Minibinder design against an NlpC/P60 domain-containing protein from Bacteroidota

Target sequence: MEMNQEKKAATTNKQVDKIVAAENRTIPTHSSIDIERALPIHFIYAAKLGVDVESITNFKLFQTIDEWWGTPYRMGGSTKKGIDCSAFVNTLMLAVYAINLPRTSREQYEAAAKIDDADLDEGDLVFFNTRGGISHVGVYLVNNKFVHASTSGGVMISDLNEAYWKARYKGAGRIK

Starting binder sequence: MRLSEEDRRNLERMKERMKRELPELGNIESVDLIFSPSGDRVMIKLEVRKGGRERVYYFSIRLETLLRVARQ

Co-folded model of the target and the binder:
């Protein structure tokens, strides 16, 4: 379910400028020609997250999300034909942060250091009870948004403040 | 004037370019550029139809950056 975005974009402007500078050095290393291919990623994810374009700084993260976008859900799946929630989180965390995670959401929950919601940062894990106990997991992005493989919509971005996810939320964890 | 005639034309082309290059959001029916009072930022409003639903996206960007992108 996509919702109208409520925003906090202004609060990240200084952090965005710092991160954008670092990302820019990375992008020229790969190719200055790729700036035009990167344009849709920056605008698309700024729109989906309700943040300033300058806030889209971790290009590897958003490129990886975009590559998997809409991949259908399949219990036990780990491919573009179908993937489950914990497999997607493992895929994303390995590709972007070089972090290996256990296979199931319960194991991921137990492996993560628990954190307060006020301390959520990009790359933190968010956990939910959708089928009893810890049964669903996603990766936090920004502005109360997280990315996950949803049973109803496949790989997508959802909002922690949406009633469905808020009612099922079980906490956040940080790997490292 | 802060915007040259060329810049204004480039921004109009950029609005059409966004409709073509952001299809993952859905069918973008309109793009509005809303300039900040200080003139250094632009709020971009997208009205989008996807799967029979209407959505509105808001996001912002520095005017200088938008003009640089629009010239490409």
């Amino acid at each position: 379910m996509e919702m109208n975005q409520e925003k906090k974009a202004a609060t990240t402007n200084k952090q965005v400028d710092k991160i954008v500078a670092a990302e820019n050095r990375t992008i020229p290393t790969h190719s200055s020609i790729d700036i035009e291919r990167a344009l849709p990623i920056h605008f698309i994810y700024a729109a989906k997250l309700g943040v300033d374009v300058e806030s889209i700084t971790n290009f590897k993260l958003f490129q990886t999300i975009d590559e998997w976008w809409g991949t259908p859900y399949r219990m036990g799946g780990s491919t573009k034909k179908g993937i489950d929630c914990s497999a997607f989180v493992n895929t994303l965390m390995l590709a972007v942060y070089a972090i290996n995670l256990p296979r199931t959401s319960r194991e991921q929950y137990e492996a993560a250091a628990k954190i307060d919601d006020a301390d959520l940062d990009e790359g933190d894990l968010v956990f939910f009870n959708t089928r009893g106990g810890i049964s669903h997991v996603g990766v936090y992005l920004v502005n109360n948004k997280f990315v996950h493989a949803s049973t109803s919509g496949g790989v997508m971005i959802s909002d922690l403040n949406e009633a469905y996810w808020k009612a099922r939320y079980k906490g956040a964890g940080r790997i490292k | 004037m802060r915007l040259s005639e060329e810049d204004r034309r480039n921004l109009e082309r950029m609005k059409e370019r966004m409709k073509r290059e952001l299809p993952e959001l859905g069918n973008i029916e309109s793009v509005d550029l809303i300039f900040s009072p200080s003139g250094d930022r632009v709020m971009i409003k997208l009205e989008v139809r996807k799967g029979g639903r209407e959505r509105v996206y808001y996001f912002s960007i520095r005017l200088e950056t938008l003009l640089r992108v629009a010239r490409q």

All structures here are computed models, and the binding outcomes are predictions drawn from them, not measurements.

1. Under Glu24Gln + Arg41Met + Arg53Glu, the binder's predicted affinity moves upward. Glu24, in a loop, lies near the like-charged target Asp66. Neutral Gln24 hydrogen-bonds to target Asp66 and Lys48 and packs against Ile44 and Trp69. Strand position 41 gives up salt bridges to target Asp52 and Glu54, position 53 makes no steady contact either way, and the pose shifts. Relieved repulsion may help, but no substitution is isolated. This candidate becomes the running best.

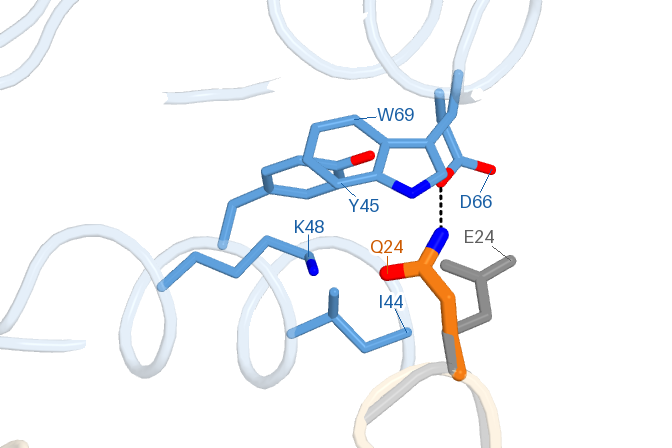
Glu24Gln by target Lys48, Asp66 and Trp69, with the old side chain gray, the new one orange and target residues blue. Here and below, any dashes link polar atoms that lie close in one sampled model; the description keeps to bonds found in a majority of the models.

2. Ile61Thr, scored against the target, gives a large predicted loss in affinity. On the third strand, Ile61 packs against target Phe43 and Val53. Threonine keeps Val53 and hydrogen-bonds to Glu54, but loses Phe43. The pose shifts, and binder Ile44 also leaves Phe43 while binder Arg17 leaves target Leu39. A polar bond seems a poor trade for this hydrophobic packing.

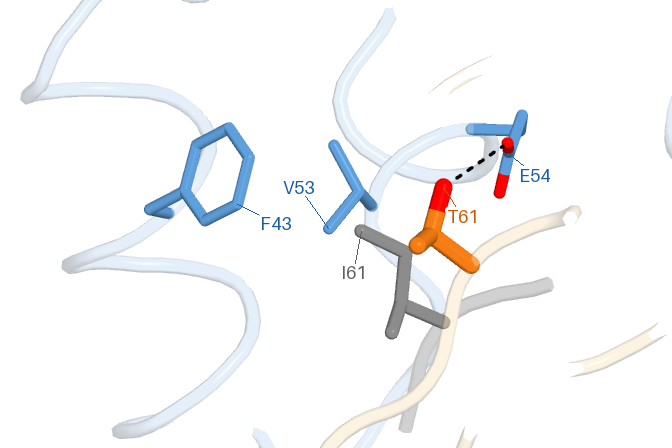
Ile61Thr with target Phe43, Val53 and Glu54.

3. The Leu22Val variant, set against the running best, is predicted to be a much weaker binder. Loop residue Leu22 spans target Pro40, Phe43 and Ile44, whereas the shorter valine reaches only Ile44. Binder Met14 and Leu25 also lose packing, and new contacts with target Gln15, Ile19 and Glu23 evidently do not compensate.

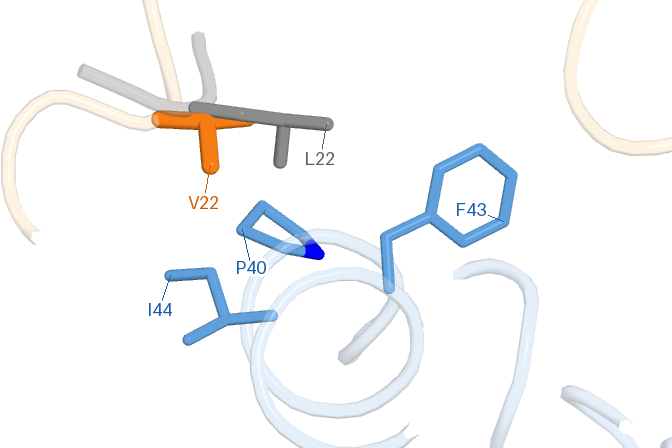
Leu22Val with target Pro40, Phe43 and Ile44.

4. Under Ile44Asp + Glu47Gln + Arg62Phe, predicted affinity falls sharply. These strand substitutions leave no reliable model of the complex. Previously, binder Ile44 packs against target Phe43, Arg62 contacts target Glu54, and Glu47 has no steady partner. A charge beside Phe43, or the loss of one beside Glu54, could be responsible.

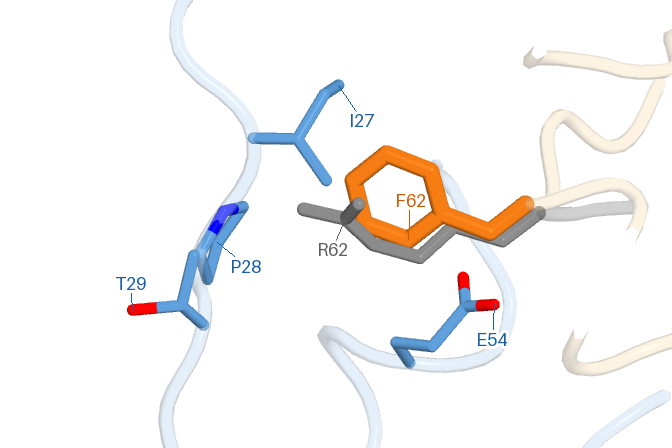
Arg62Phe overlaid on the earlier pose, near target Ile27, Pro28, Thr29 and Glu54.

5. Gln24Glu + Glu53Arg gives a predicted loss in affinity. Both positions revert to their starting residues, and the pose shifts. Glu24 gains a salt bridge to target Lys48 and a hydrogen bond to Tyr45, but leaves Trp69 and again faces Asp66. Arg53 makes no steady contact. This suggests that a neutral residue suits the mixed charges around position 24, though position 53 may contribute.

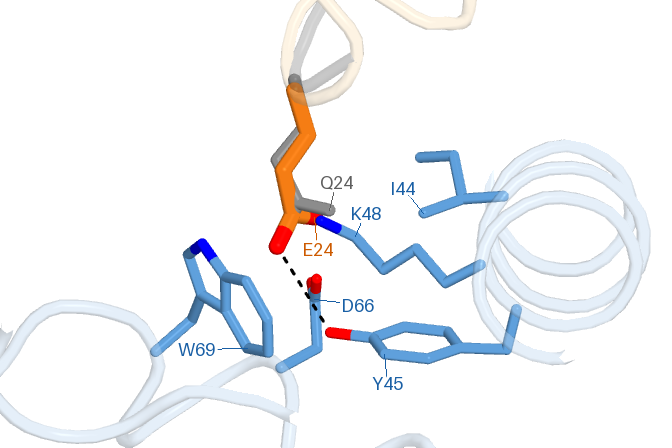
Gln24Glu with target Tyr45, Lys48, Asp66 and Trp69.

6. The Ser38Arg + Thr65Val + Arg68Gln variant is predicted to bind far more weakly than the running best. Its placement on the target is uncertain. Of the original residues, only Thr65, on the second helix, has a steady partner, hydrogen-bonding to and packing against target Glu54. Valine cannot make that bond, but the cause cannot be assigned among the three substitutions.

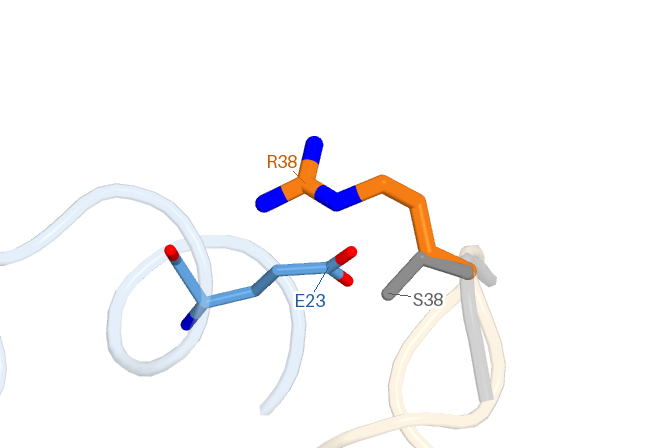
Ser38Arg overlaid on the earlier pose, near target Glu23.

7. Under Leu22Ile + Gln24Arg + Tyr58Gln, computed affinity moves steeply downward. The pose shifts, and Ile22 holds target Pro40 and Ile44 but misses Phe43, as valine does. Arg24 forms a salt bridge with target Asp66 while losing Trp69 and the bond to Lys48. Strand position 58 only grazes target Gly50 either way. Branching near the backbone may keep residue 22 from reaching Phe43, although the substitutions are not separated.

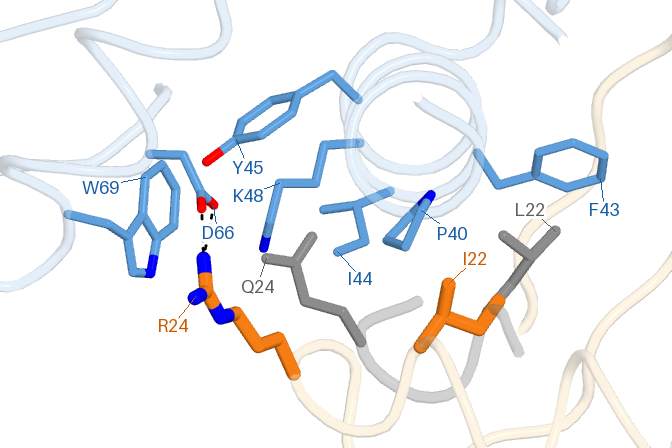
Gln24Arg and Leu22Ile with target Pro40, Phe43, Ile44, Lys48 and Asp66.

8. Leu22Asn + Glu47Arg + Tyr57Arg brings a large loss in predicted affinity. No dependable pose emerges. Polar asparagine replaces the leucine covering target Pro40, Phe43 and Ile44, and arginine replaces the third-strand tyrosine resting on target Ala47. Binder Glu47 has no steady contact to lose. Either change at a nonpolar surface could plausibly do the damage.

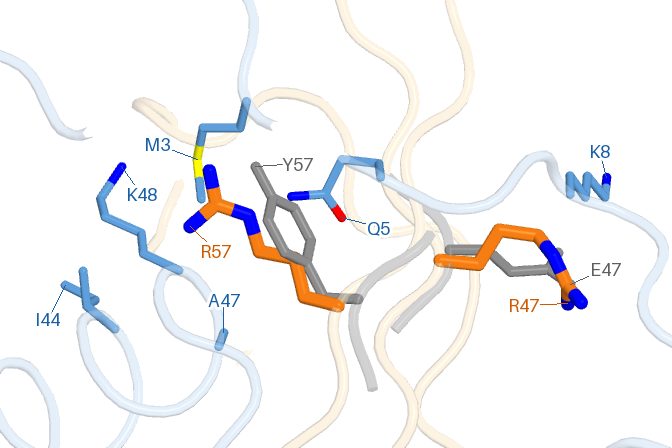
Tyr57Arg and Glu47Arg overlaid on the earlier pose, near target Lys8, Ala47 and Lys48.

9. Set against the running best, Leu25Asp + Met43Ile + Tyr57Arg is expected to be a much weaker binder. The model cannot place it with confidence. Loop residue Leu25 packs against target Ile44, Ala47 and Lys48, a role that a short, charged aspartate is unlikely to fill. Tyr57 is again removed from target Ala47, while binder Met43 has no steady contact beforehand. The individual effects are unknown.

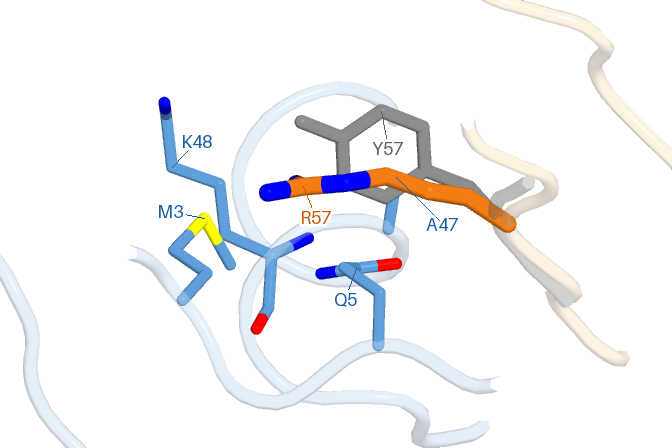
Tyr57Arg overlaid on the earlier pose, near target Ala47 and Lys48.

10. Under Ile44Val, predicted affinity drops markedly. Removing one carbon from this second-strand residue ends its contact with target Phe43. The pose shifts, and binder Gln24 loses its hydrogen bond to target Lys48. The effect is large for so small a change, and may reflect altered packing within the binder.

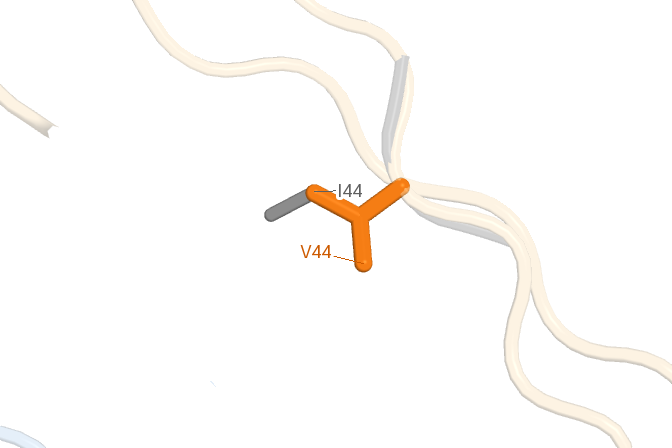
Ile44Val on the binder, with no target residue close enough to be drawn.

11. Tyr57Phe + Phe59Thr + Ile61Ser, scored against the target, shows a large predicted loss in affinity. No trustworthy pose results. In the running best, Tyr57 rests on target Ala47, Phe59 covers Phe43, Ala46, Ala47 and Val53, and Ile61 shares Phe43 and Val53. Small polar residues at 59 and 61 probably strip away much of this hydrophobic face, and the milder Tyr57Phe cannot be judged separately.

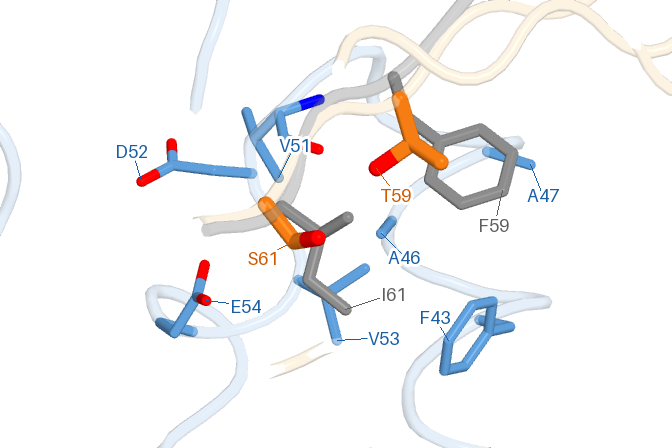
Phe59Thr and Ile61Ser overlaid on the earlier pose, near target Phe43, Ala46, Ala47 and Val53.

12. The Leu22Pro + Lys45Ala + Phe59Leu variant is predicted to bind much more weakly than the running best. Its binding position is unresolved. Binder Lys45 has no steady contact, but Leu22 and Phe59 both pack against target Phe43. Proline may distort the loop, and leucine offers less surface than an aromatic ring, so either could matter.

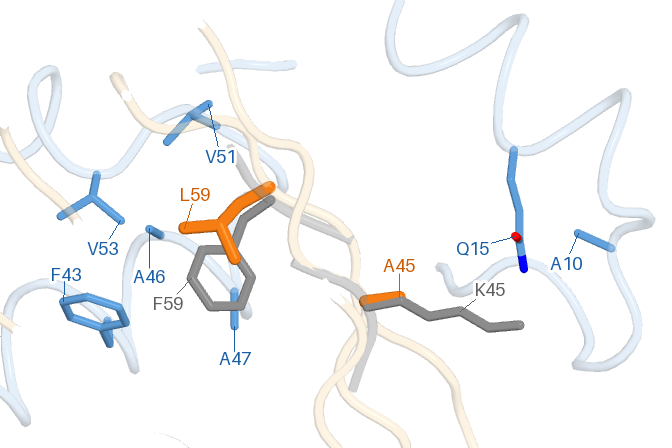
Phe59Leu and Lys45Ala overlaid on the earlier pose, near target Gln15, Phe43, Ala47 and Val53.

13. Under Ile61Leu, computed affinity moves far downward. Although leucine matches isoleucine in size and is also nonpolar, the model finds no convincing pose. Together with Ile61Thr, this suggests that the site against target Phe43 and Val53 needs isoleucine's shape as well as its hydrophobicity.

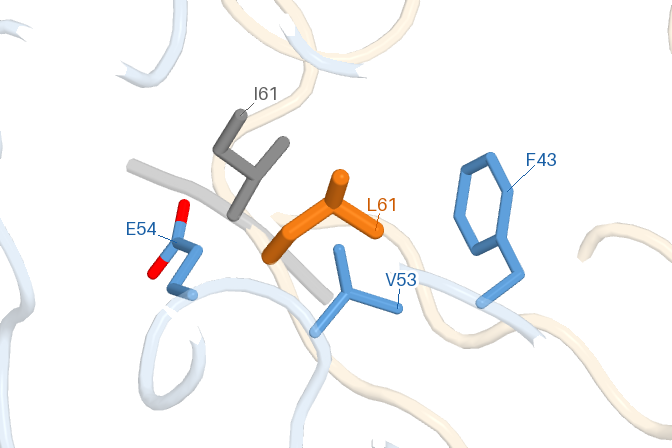
Ile61Leu with target Phe43, Val53 and Glu54.

14. Thr65Leu gives a predicted gain in affinity. Leucine gives up the hydrogen bond to target Glu54 but still packs against it. Binder Arg62 trades a backbone hydrogen bond with Glu54 for a salt bridge, Ser60 adds a backbone pairing with target Val51, and Tyr57 reaches target Lys48. Binder Ile44 leaves target Phe43, so that contact appears dispensable. The larger side chain may seat the neighboring strand better, and this candidate becomes the running best.

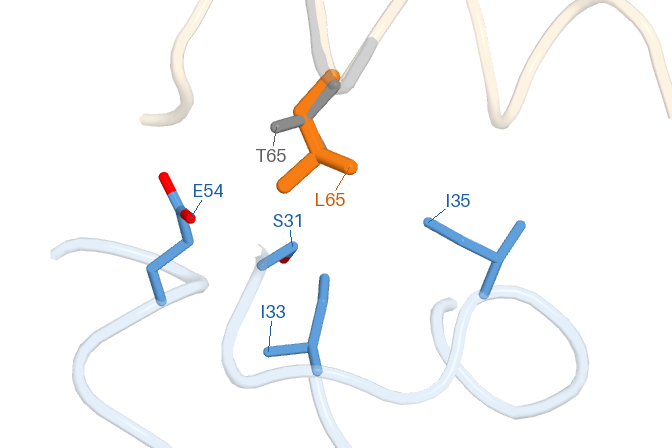
Thr65Leu with target Ser31, Ile33, Ile35 and Glu54.

15. The Ser36Asn + Arg55Ile variant, set against the running best, is a stronger predicted binder. In a loop, Asn36 packs against target Ile19, where serine has no steady contact. Strand position 55 has none before or after. Binder Tyr58 gains a backbone hydrogen bond to target Gln15, and Leu65 reaches target Ile35. The broader interface may explain the gain, though neither substitution is tested alone. Both are carried forward.

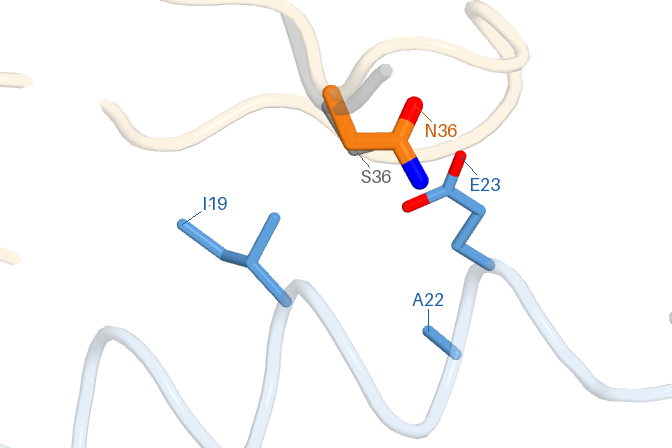
Ser36Asn with target Ile19, Ala22 and Glu23.

16. Under Phe59Met, predicted affinity falls a long way. Methionine touches the same target residues, Phe43, Ala46, Ala47 and Val53, so those contacts do not explain the result. Elsewhere, some packing is gained, but binder Gln24, Tyr57 and Tyr58 lose interactions with target Tyr45, Lys48 and Gln15, respectively. A rigid aromatic ring may fill this site better than a flexible chain.

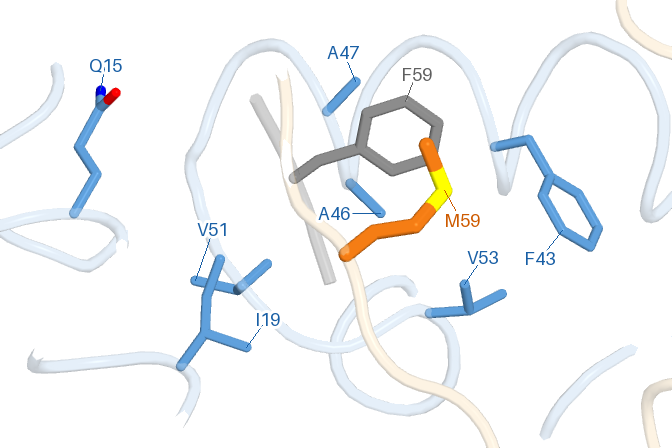
Phe59Met with target Phe43, Ala46, Ala47 and Val53.

The best design overall is candidate 15, which carries Glu24Gln + Ser36Asn + Arg41Met + Arg53Glu + Arg55Ile + Thr65Leu. It has a confidently modeled interface and is predicted to bind far better than the starting design.

Final binder sequence: MRLSEEDRRNLERMKERMKRELPQLGNIESVDLIFNPSGDMVMIKLEVRKGGEEIVYYFSIRLELLLRVARQ

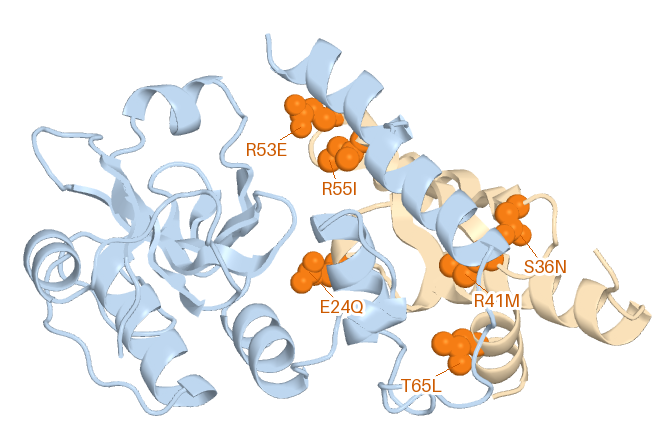
The final complex, with the target pale blue, the binder pale orange and side chains that differ from the start as orange spheres.

The predictions favor closely fitted hydrophobic side chains over target Phe43 and its neighbors Leu39, Pro40, Ile44, Ala47 and Val53. Binder Leu22, Phe59 and Ile61 carry this surface, supported by Met14, Met18, Leu25, Tyr57, Leu66 and Val69. Binder Ile44 is also worth keeping, even without a steady target contact.

Around this patch, the models favor neutral, hydrogen-bonding Gln24 between target Lys48 and Asp66, and Leu65 against target Ile35 and Glu54. The best design also pairs the backbone of Ser60 with target Val51 and Val53, bridges Arg62 to target Glu54, and rests Asn36 on target Ile19.

They argue against shorter, polar or reshaped side chains at binder positions 22, 44, 59 and 61, where even conservative substitutions carry large predicted losses. Charge at position 24 also appears unfavorable, though it is tested only alongside other substitutions.